User: The target is a DUF4160 domain-containing protein from Pseudomonadota.

Target sequence: MVIVYREYGLSVAIFLNDHEPPHVHVFGDRHAKIGLAGADGRPYLISHYKMKRNDVRRAIAIVNEHQIFLLAKWRDFHG

Starting nanobody, numbered sequentially: QVQLAESGGGLVQAGGSLRLSCAASGRLDDDWYMGWFRQAPGKERDFVAGIYLPNGSTYYADSVKGRFTITRDNYKNTLYLQMDSLKPEDTAVYYCKGERVPGIFRRSFTVWGQGTLVTVSS

Folding the sequences together gives this model.
């Protein structure tokens, strides 16, 4: 995995051997998988494992704020 | 010191076309991602299209793929969004956004334009 961004004690990572749809993994005490752009172009929660509600909210906010950057990094890694 | 100014919004009938422009003041000579977002009444700002300036790679929301095209001016300071086959659901304020790639010890840097209204009537 490659950590591409950090904020609020959360790390955003892209896994090099992952597959569509474009998504990131957000790690804090727990982890979440967040889709980068859904049907309306919004980031969306795919899944999380016991992540606190506030950390899920922060994870989605980070992805929303840096969506262009994250989509471009996904493309750089998965061609 | 980068500022963005959108233009080209207006009223258009469904099925019609419109081209939005985003003029940048200042230099975009580092790794920048540029893009368009839109905000319908009562909704959050949603991603529409993006471009990575150094290599021209483009990205689209599924809802606009095949209908919208993001391009940049050869002079590097203007971004365009060509919008074809417009639908009433494309009605929104459209915003241009720039994001400079973050450094090891720097927060990301972002800049937004003022927005331009696009209204698509049936």
């Amino acid at each position: 995995m490659v950590i591409v961004y950090r904020e609020y004690g959360l790390s955003v990572a892209i896994f090099l051997n992952d597959h569509e749809p474009p998504h990131v993994h957000v790690f804090g005490d727990r982890h979440a998988k967040i889709g980068l752009a859904g049907a309306d172009g919004r980031p969306y929660l795919i899944s999380h494992y016991k992540m606190k509600r506030n950390d899920v909210r922060r994870a989605i906010a980070i992805v929303n704020e840096h969506q262009i950057f994250l989509l471009a990094k996904w493309r750089d890694f998965h061609g | 010191q980068v500022q963005l100014a959108e233009s080209g919004g207006g009223l258009v009938q469904a099925g019609g076309s419109l081209r939005l422009s985003c003029a940048a003041s200042g230099r975009l000579d580092d790794d920048w991602y540029m893009g368009w977002f839109r905000q319908a009444p009562g909704k959050e700002r949603d991603f529409v299209a993006g471009i990575y300036l150094p290599n021209g790679s483009t990205y689209y929301a599924d809802s606009v793929k095949g209908r919208f095209t993001i391009t940049r001016d050869n002079y590097k300071n203007t971004l365009y969004l060509q919008m074809d086959s417009l639908k009433p659901e494309d009605t929104a304020v459209y915003y241009c956004k720039g994001e400079r790639v973050p450094g090891i010890f720097r927060r990301s840097f972002t800049v937004w334009g003022q927005g331009t209204l696009v209204t698509v009537s049936s």

Reply: All structures and outcomes here are computed, not measured, so real binding may differ.

User: The first mutant is G35K+Y59M+P102F. Binder G35 grazes target I68, while Y59 rests on target A72 and R75, and P102 on target F69. What happens?

Reply: The calculation disfavors it and finds no reliable binding arrangement. No single swap can be blamed, and the starting design stays.

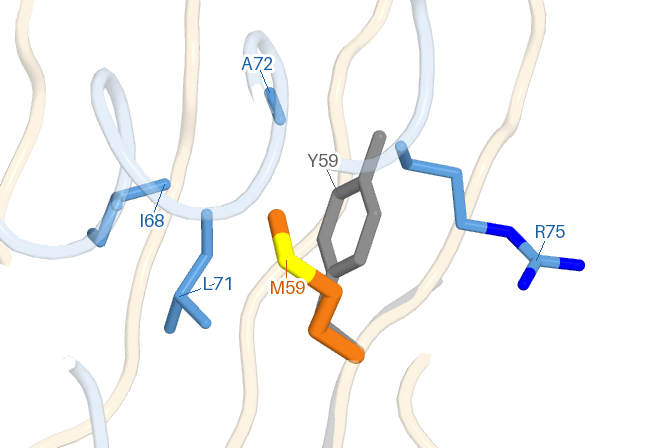
Y59M overlaid on the earlier pose near target I68, L71, A72 and R75, with the old side chain gray, the new orange and the target blue. Each close-up shows one of several predicted models, with close polar atoms joined by dashes; the description keeps to bonds found in a majority of the models.

User: What about R106E? Binder R106, in CDR3, has no lasting target contact.

Reply: It is predicted to boost binding greatly, making this the best design so far. E106 has no lasting contact either, but binder K97 gains a hydrogen bond to the target backbone at N64, and binder E99 gains them at Q67 and I68. Binder F47 loses contact with target I68. The benefit seems indirect, perhaps through charge or loop shape.

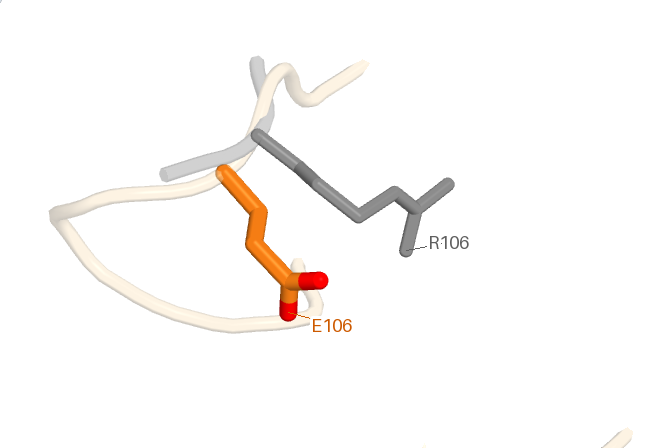
R106E, with no target residue close enough to draw.

User: Building on that, T110R? Binder T110 touches and hydrogen-bonds to target E65.

Reply: This swap is predicted to diminish binding. Arginine forms a salt bridge with E65, but binder K97 loses its bond to the target's N64 backbone, which may outweigh the new charge pair.

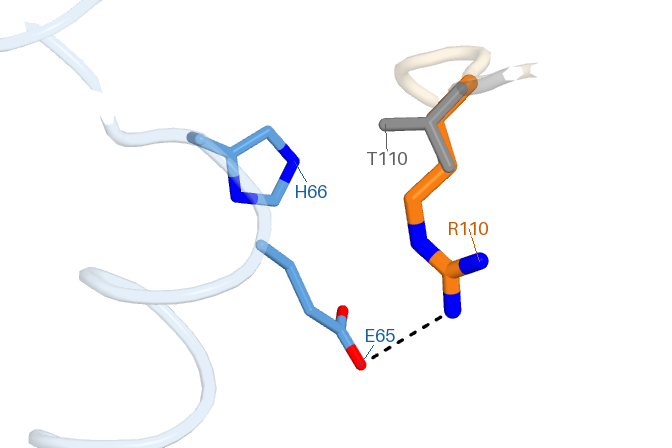
T110R beside target E65 and H66.

User: And M34W+I51V+E99T? Binder M34 and I51 skim target I68. Binder E99 lies against target H66 and I68 and bonds to the backbone of Q67, I68 and F69.

Reply: The mutant is strongly disfavored, with no dependable pose computed. Threonine may be too short to reach that backbone, though the other swaps could also disturb the nanobody's core.

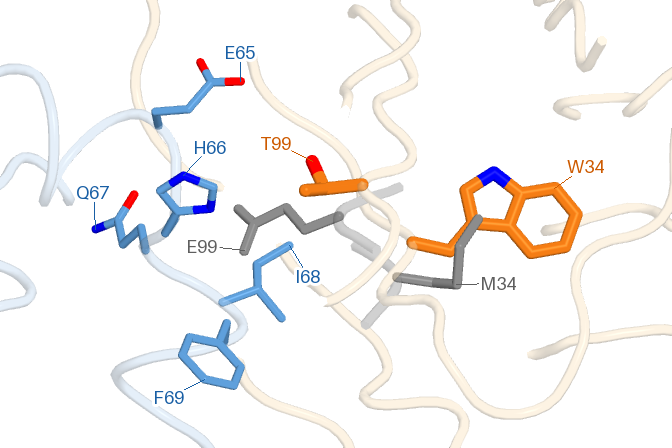
E99T and M34W near target E65 through F69.

User: How does Y59H+E99Q+S108N fare? Besides binder E99, it changes Y59, which contacts target L71, A72 and R75, and binder S108, which hydrogen-bonds to target Y5.

Reply: Predicted binding diminishes sharply, and the placement becomes uncertain. Glutamine keeps glutamate's length without its charge, possibly weakening the backbone bonds, but its effect is not isolated.

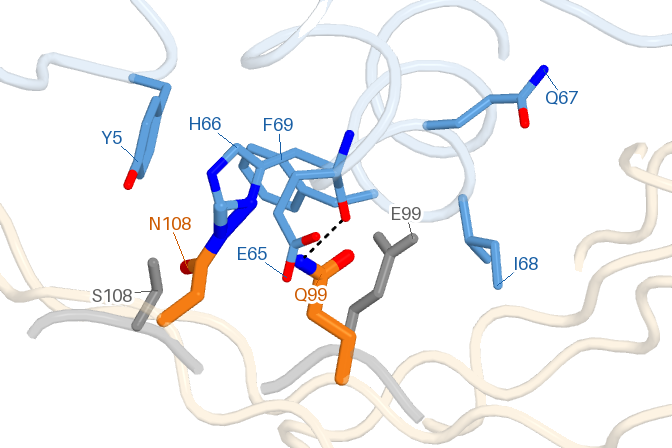
E99Q and S108N with target Y5 and E65 through F69.

User: What does Y33I do? Binder Y33, in CDR1, lies across target I68, F69 and A72.

Reply: The calculation heavily disfavors it and settles on no convincing complex. Isoleucine is hydrophobic but probably cannot cover this patch as a broad ring does.

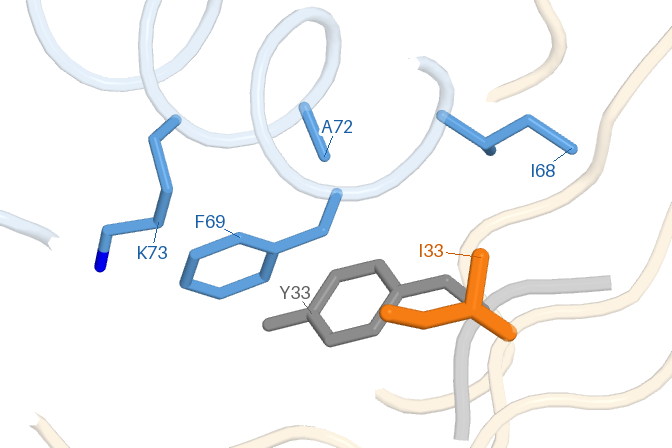
Y33I facing target I68, F69, A72 and K73.

User: And Y33D, at that same patch?

Reply: It too is predicted to diminish binding greatly, leaving no trustworthy pose. Aspartate removes the ring and would likely bury a charge against nonpolar side chains.

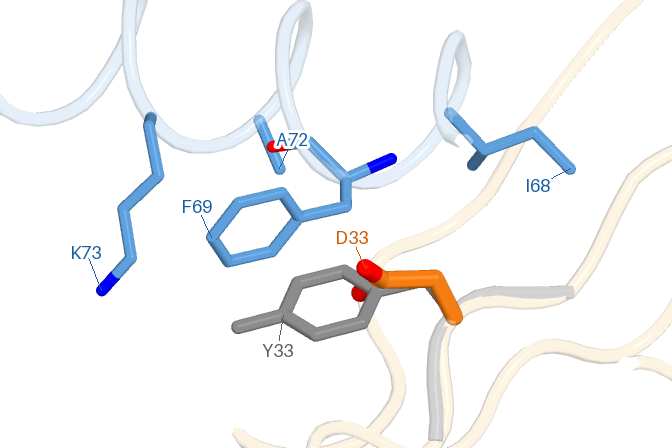
Y33D overlaid on the earlier pose by target I68, F69, A72 and K73.

User: What about G50R? Binder G50, in CDR2, just brushes target I68.

Reply: It is strongly disfavored by the calculation, which cannot place the binder reliably. There is probably too little room for arginine against the target helix.

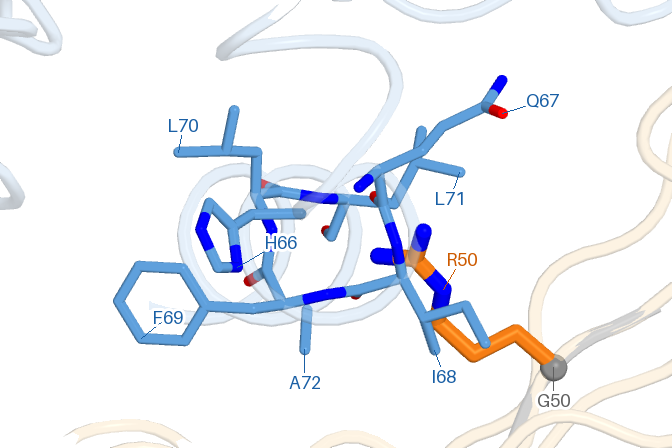
G50R overlaid on the earlier pose beside target H66 through A72.

User: Consider Y59F+I104T+S108A. Binder Y59 meets target L71, A72 and R75; in CDR3, I104 touches target V4 and Y5, and S108 bonds to Y5.

Reply: Predicted binding is essentially unchanged, so the swaps are not kept. F59 retains target A72 and R75, T104 adds target I3 and a backbone bond with R6, and A108 bonds to Y5 through its own backbone. The original hydroxyls at 59 and 108 seem dispensable in this combination.

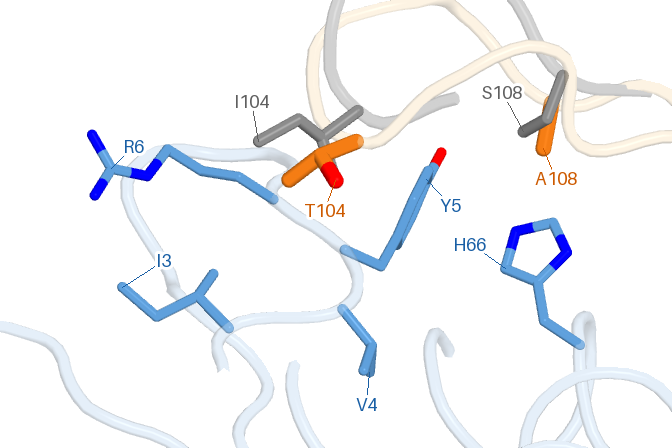
I104T and S108A with target I3 through R6 and H66.

User: What if S108R alone replaces that partner of target Y5?

Reply: The calculation disfavors it. Arginine still bonds to Y5 and reaches target E65 and H66, but the binder shifts. Its D46 loses a salt bridge with target R42, and its Y33 leaves target A72. Fitting the long side chain apparently costs contacts elsewhere.

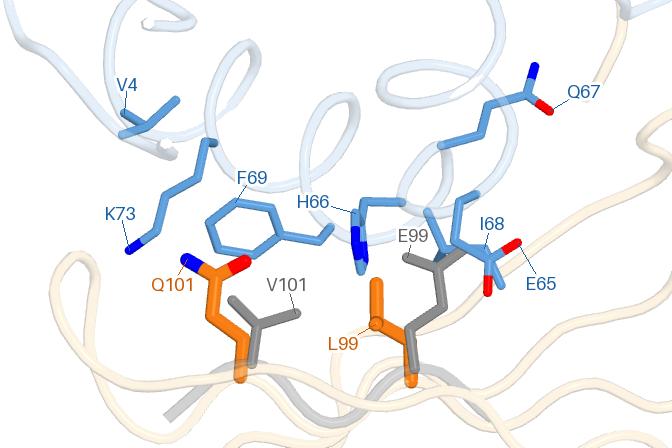
S108R near target Y5, E7, E65 and H66, with the old binder overlaid on the new pose.

User: And Y52I+K97V+V101L? Binder Y52 grazes target A72, K97 touches target I68 and bonds to the N64 and E65 backbone, and binder V101 contacts target Y5 and F69.

Reply: Binding is predicted to diminish steeply, and no clear pose emerges. Valine cannot make lysine's side-chain hydrogen bonds, one plausible cause among the three swaps.

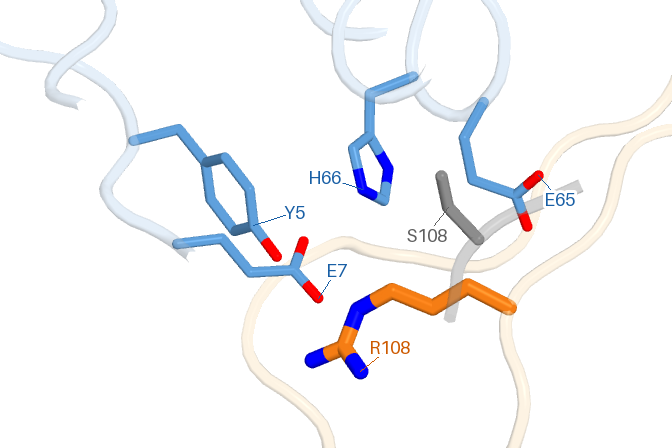
K97V near target N64, E65, H66 and I68.

User: How about G35R+K97R+E99Y? Binder G35 sits at the edge of target I68, while binder K97 and E99 hold the target backbone.

Reply: The calculation strongly disfavors this mutant and yields no credible arrangement. Three larger side chains may crowd the helix and disrupt those bonds.

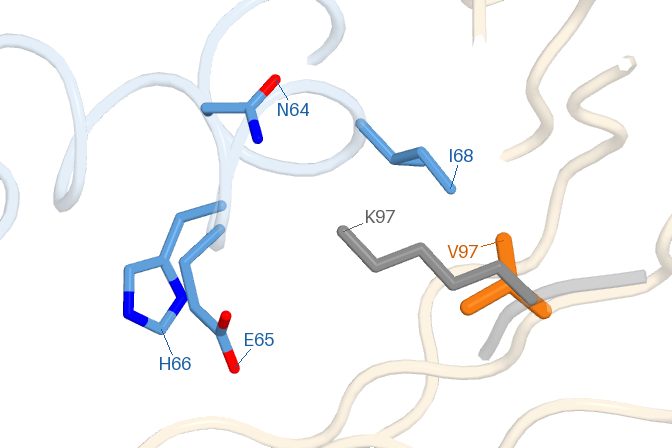
E99Y and K97R overlaid on the earlier pose by target Y5 and N64 through F69.

User: What comes of E99D+E106R+T110S? Binder E99 bonds to the target backbone, E106 has no lasting contact, and T110 bonds to target E65.

Reply: It is predicted to diminish binding severely, with the pose left unresolved. Aspartate may fall short of the backbone, but undoing R106E could also explain much of the loss.

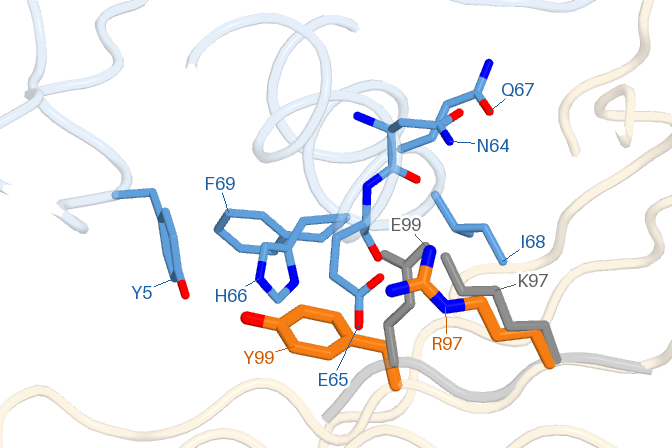
E99D and T110S beside target E65 through F69.

User: And K97A alone, replacing the lysine that reaches target N64, E65 and I68?

Reply: The swap is heavily disfavored, and no reliable complex is predicted. Alanine lacks both the reach and the charged amine, suggesting that this lysine is an anchor.

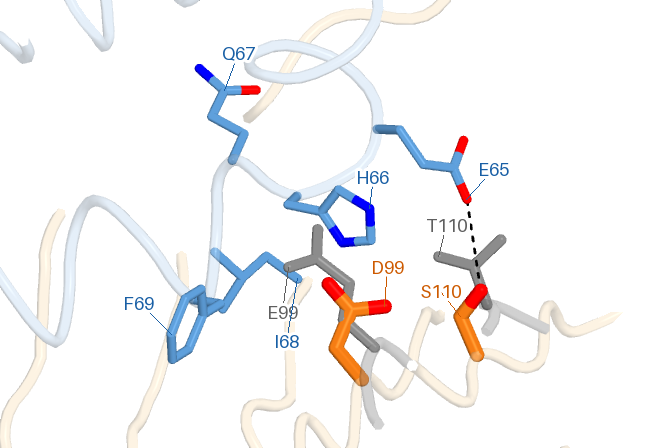
K97A overlaid on the earlier pose near target N64, E65, H66 and I68.

User: What about Y52K? Binder Y52, in CDR2, has only glancing contact with target A72.

Reply: It is predicted to boost binding and joins R106E in the best design so far. Lysine forms a salt bridge with target D76, which seems to outweigh repulsion from nearby target K73.

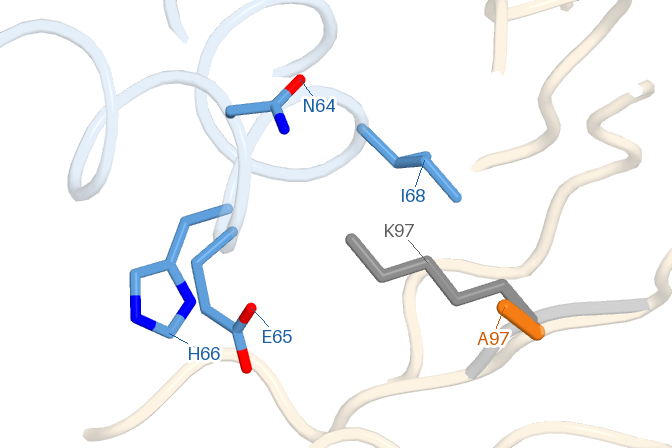
Y52K with target A72 and D76.

User: And D30S+W32Y+P54G? None of these CDR1 and CDR2 residues consistently touches the target.

Reply: The calculation favors the mutant, so all three swaps carry forward. The new residues make no lasting contact either. Binder F47 gains a backbone bond with target G41, and binder K97 stops touching target I68. These contacts do not clearly explain the gain.

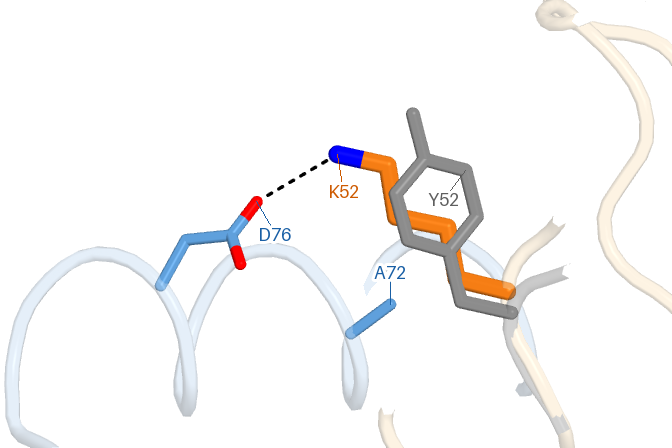
D30S and W32Y, with no target residue near enough to draw.

User: How does Y33I+Y59V+S108I do? Binder Y33 covers target I68, F69 and A72, binder Y59 meets target L71, A72 and R75, and binder S108 bonds to target Y5.

Reply: It is strongly disfavored by the calculation, although a pose persists. I108 rests on target Y5, H66 and F69, but I33 and V59 both miss target A72, and binder F47 loses target G41. Losing the rings is a likely cause, consistent with Y33I alone.

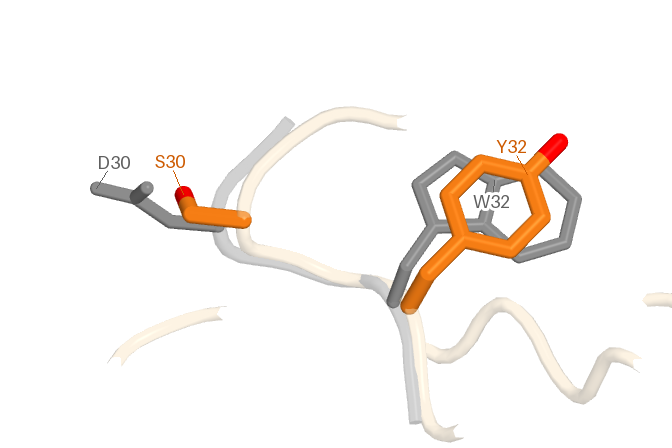
Y33I against target I68, F69 and A72.

User: Which design is best overall, and what does this target want?

Reply: The best carries D30S+W32Y+Y52K+P54G+R106E and is strongly favored over the start by the calculation.

Final sequence: QVQLAESGGGLVQAGGSLRLSCAASGRLDSDYYMGWFRQAPGKERDFVAGIKLGNGSTYYADSVKGRFTITRDNYKNTLYLQMDSLKPEDTAVYYCKGERVPGIFERSFTVWGQGTLVTVSS

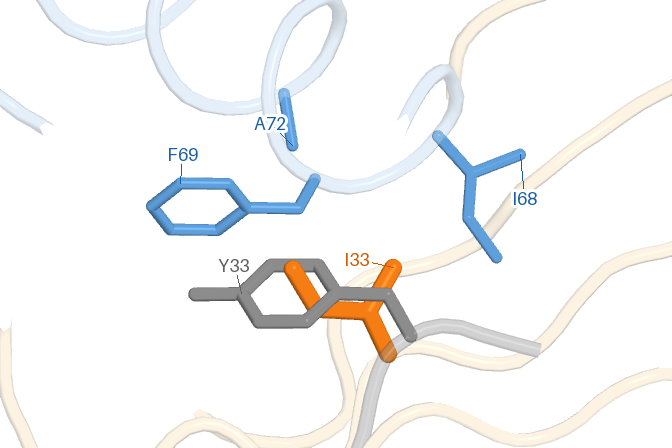

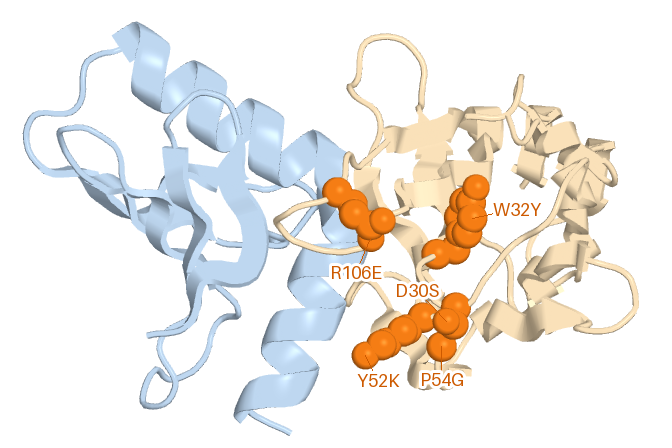

The whole final complex, with the target pale blue, the binder pale orange and the changed side chains as orange spheres.

The predictions favor a binder that grips the target's helical stretch from N64 to D76. Binder K97 and E99 supply long, charged side chains that hydrogen-bond to its backbone. Aromatic rings at binder 33, 37, 47 and 59 cover target I68, F69, L71 and A72, with phenylalanine apparently tolerated at 59. At the edges, binder D46 pairs with target R42, binder K52 with target D76, and binder T110 with target E65. Glutamate is preferred to arginine at binder 106, despite making no lasting contact.

The predictions argue against shortening binder K97, removing the ring at 33, or placing arginine at 50, 108 or 110. Replacing binder E99 or enlarging G35 also looks risky, though those swaps appear only alongside others.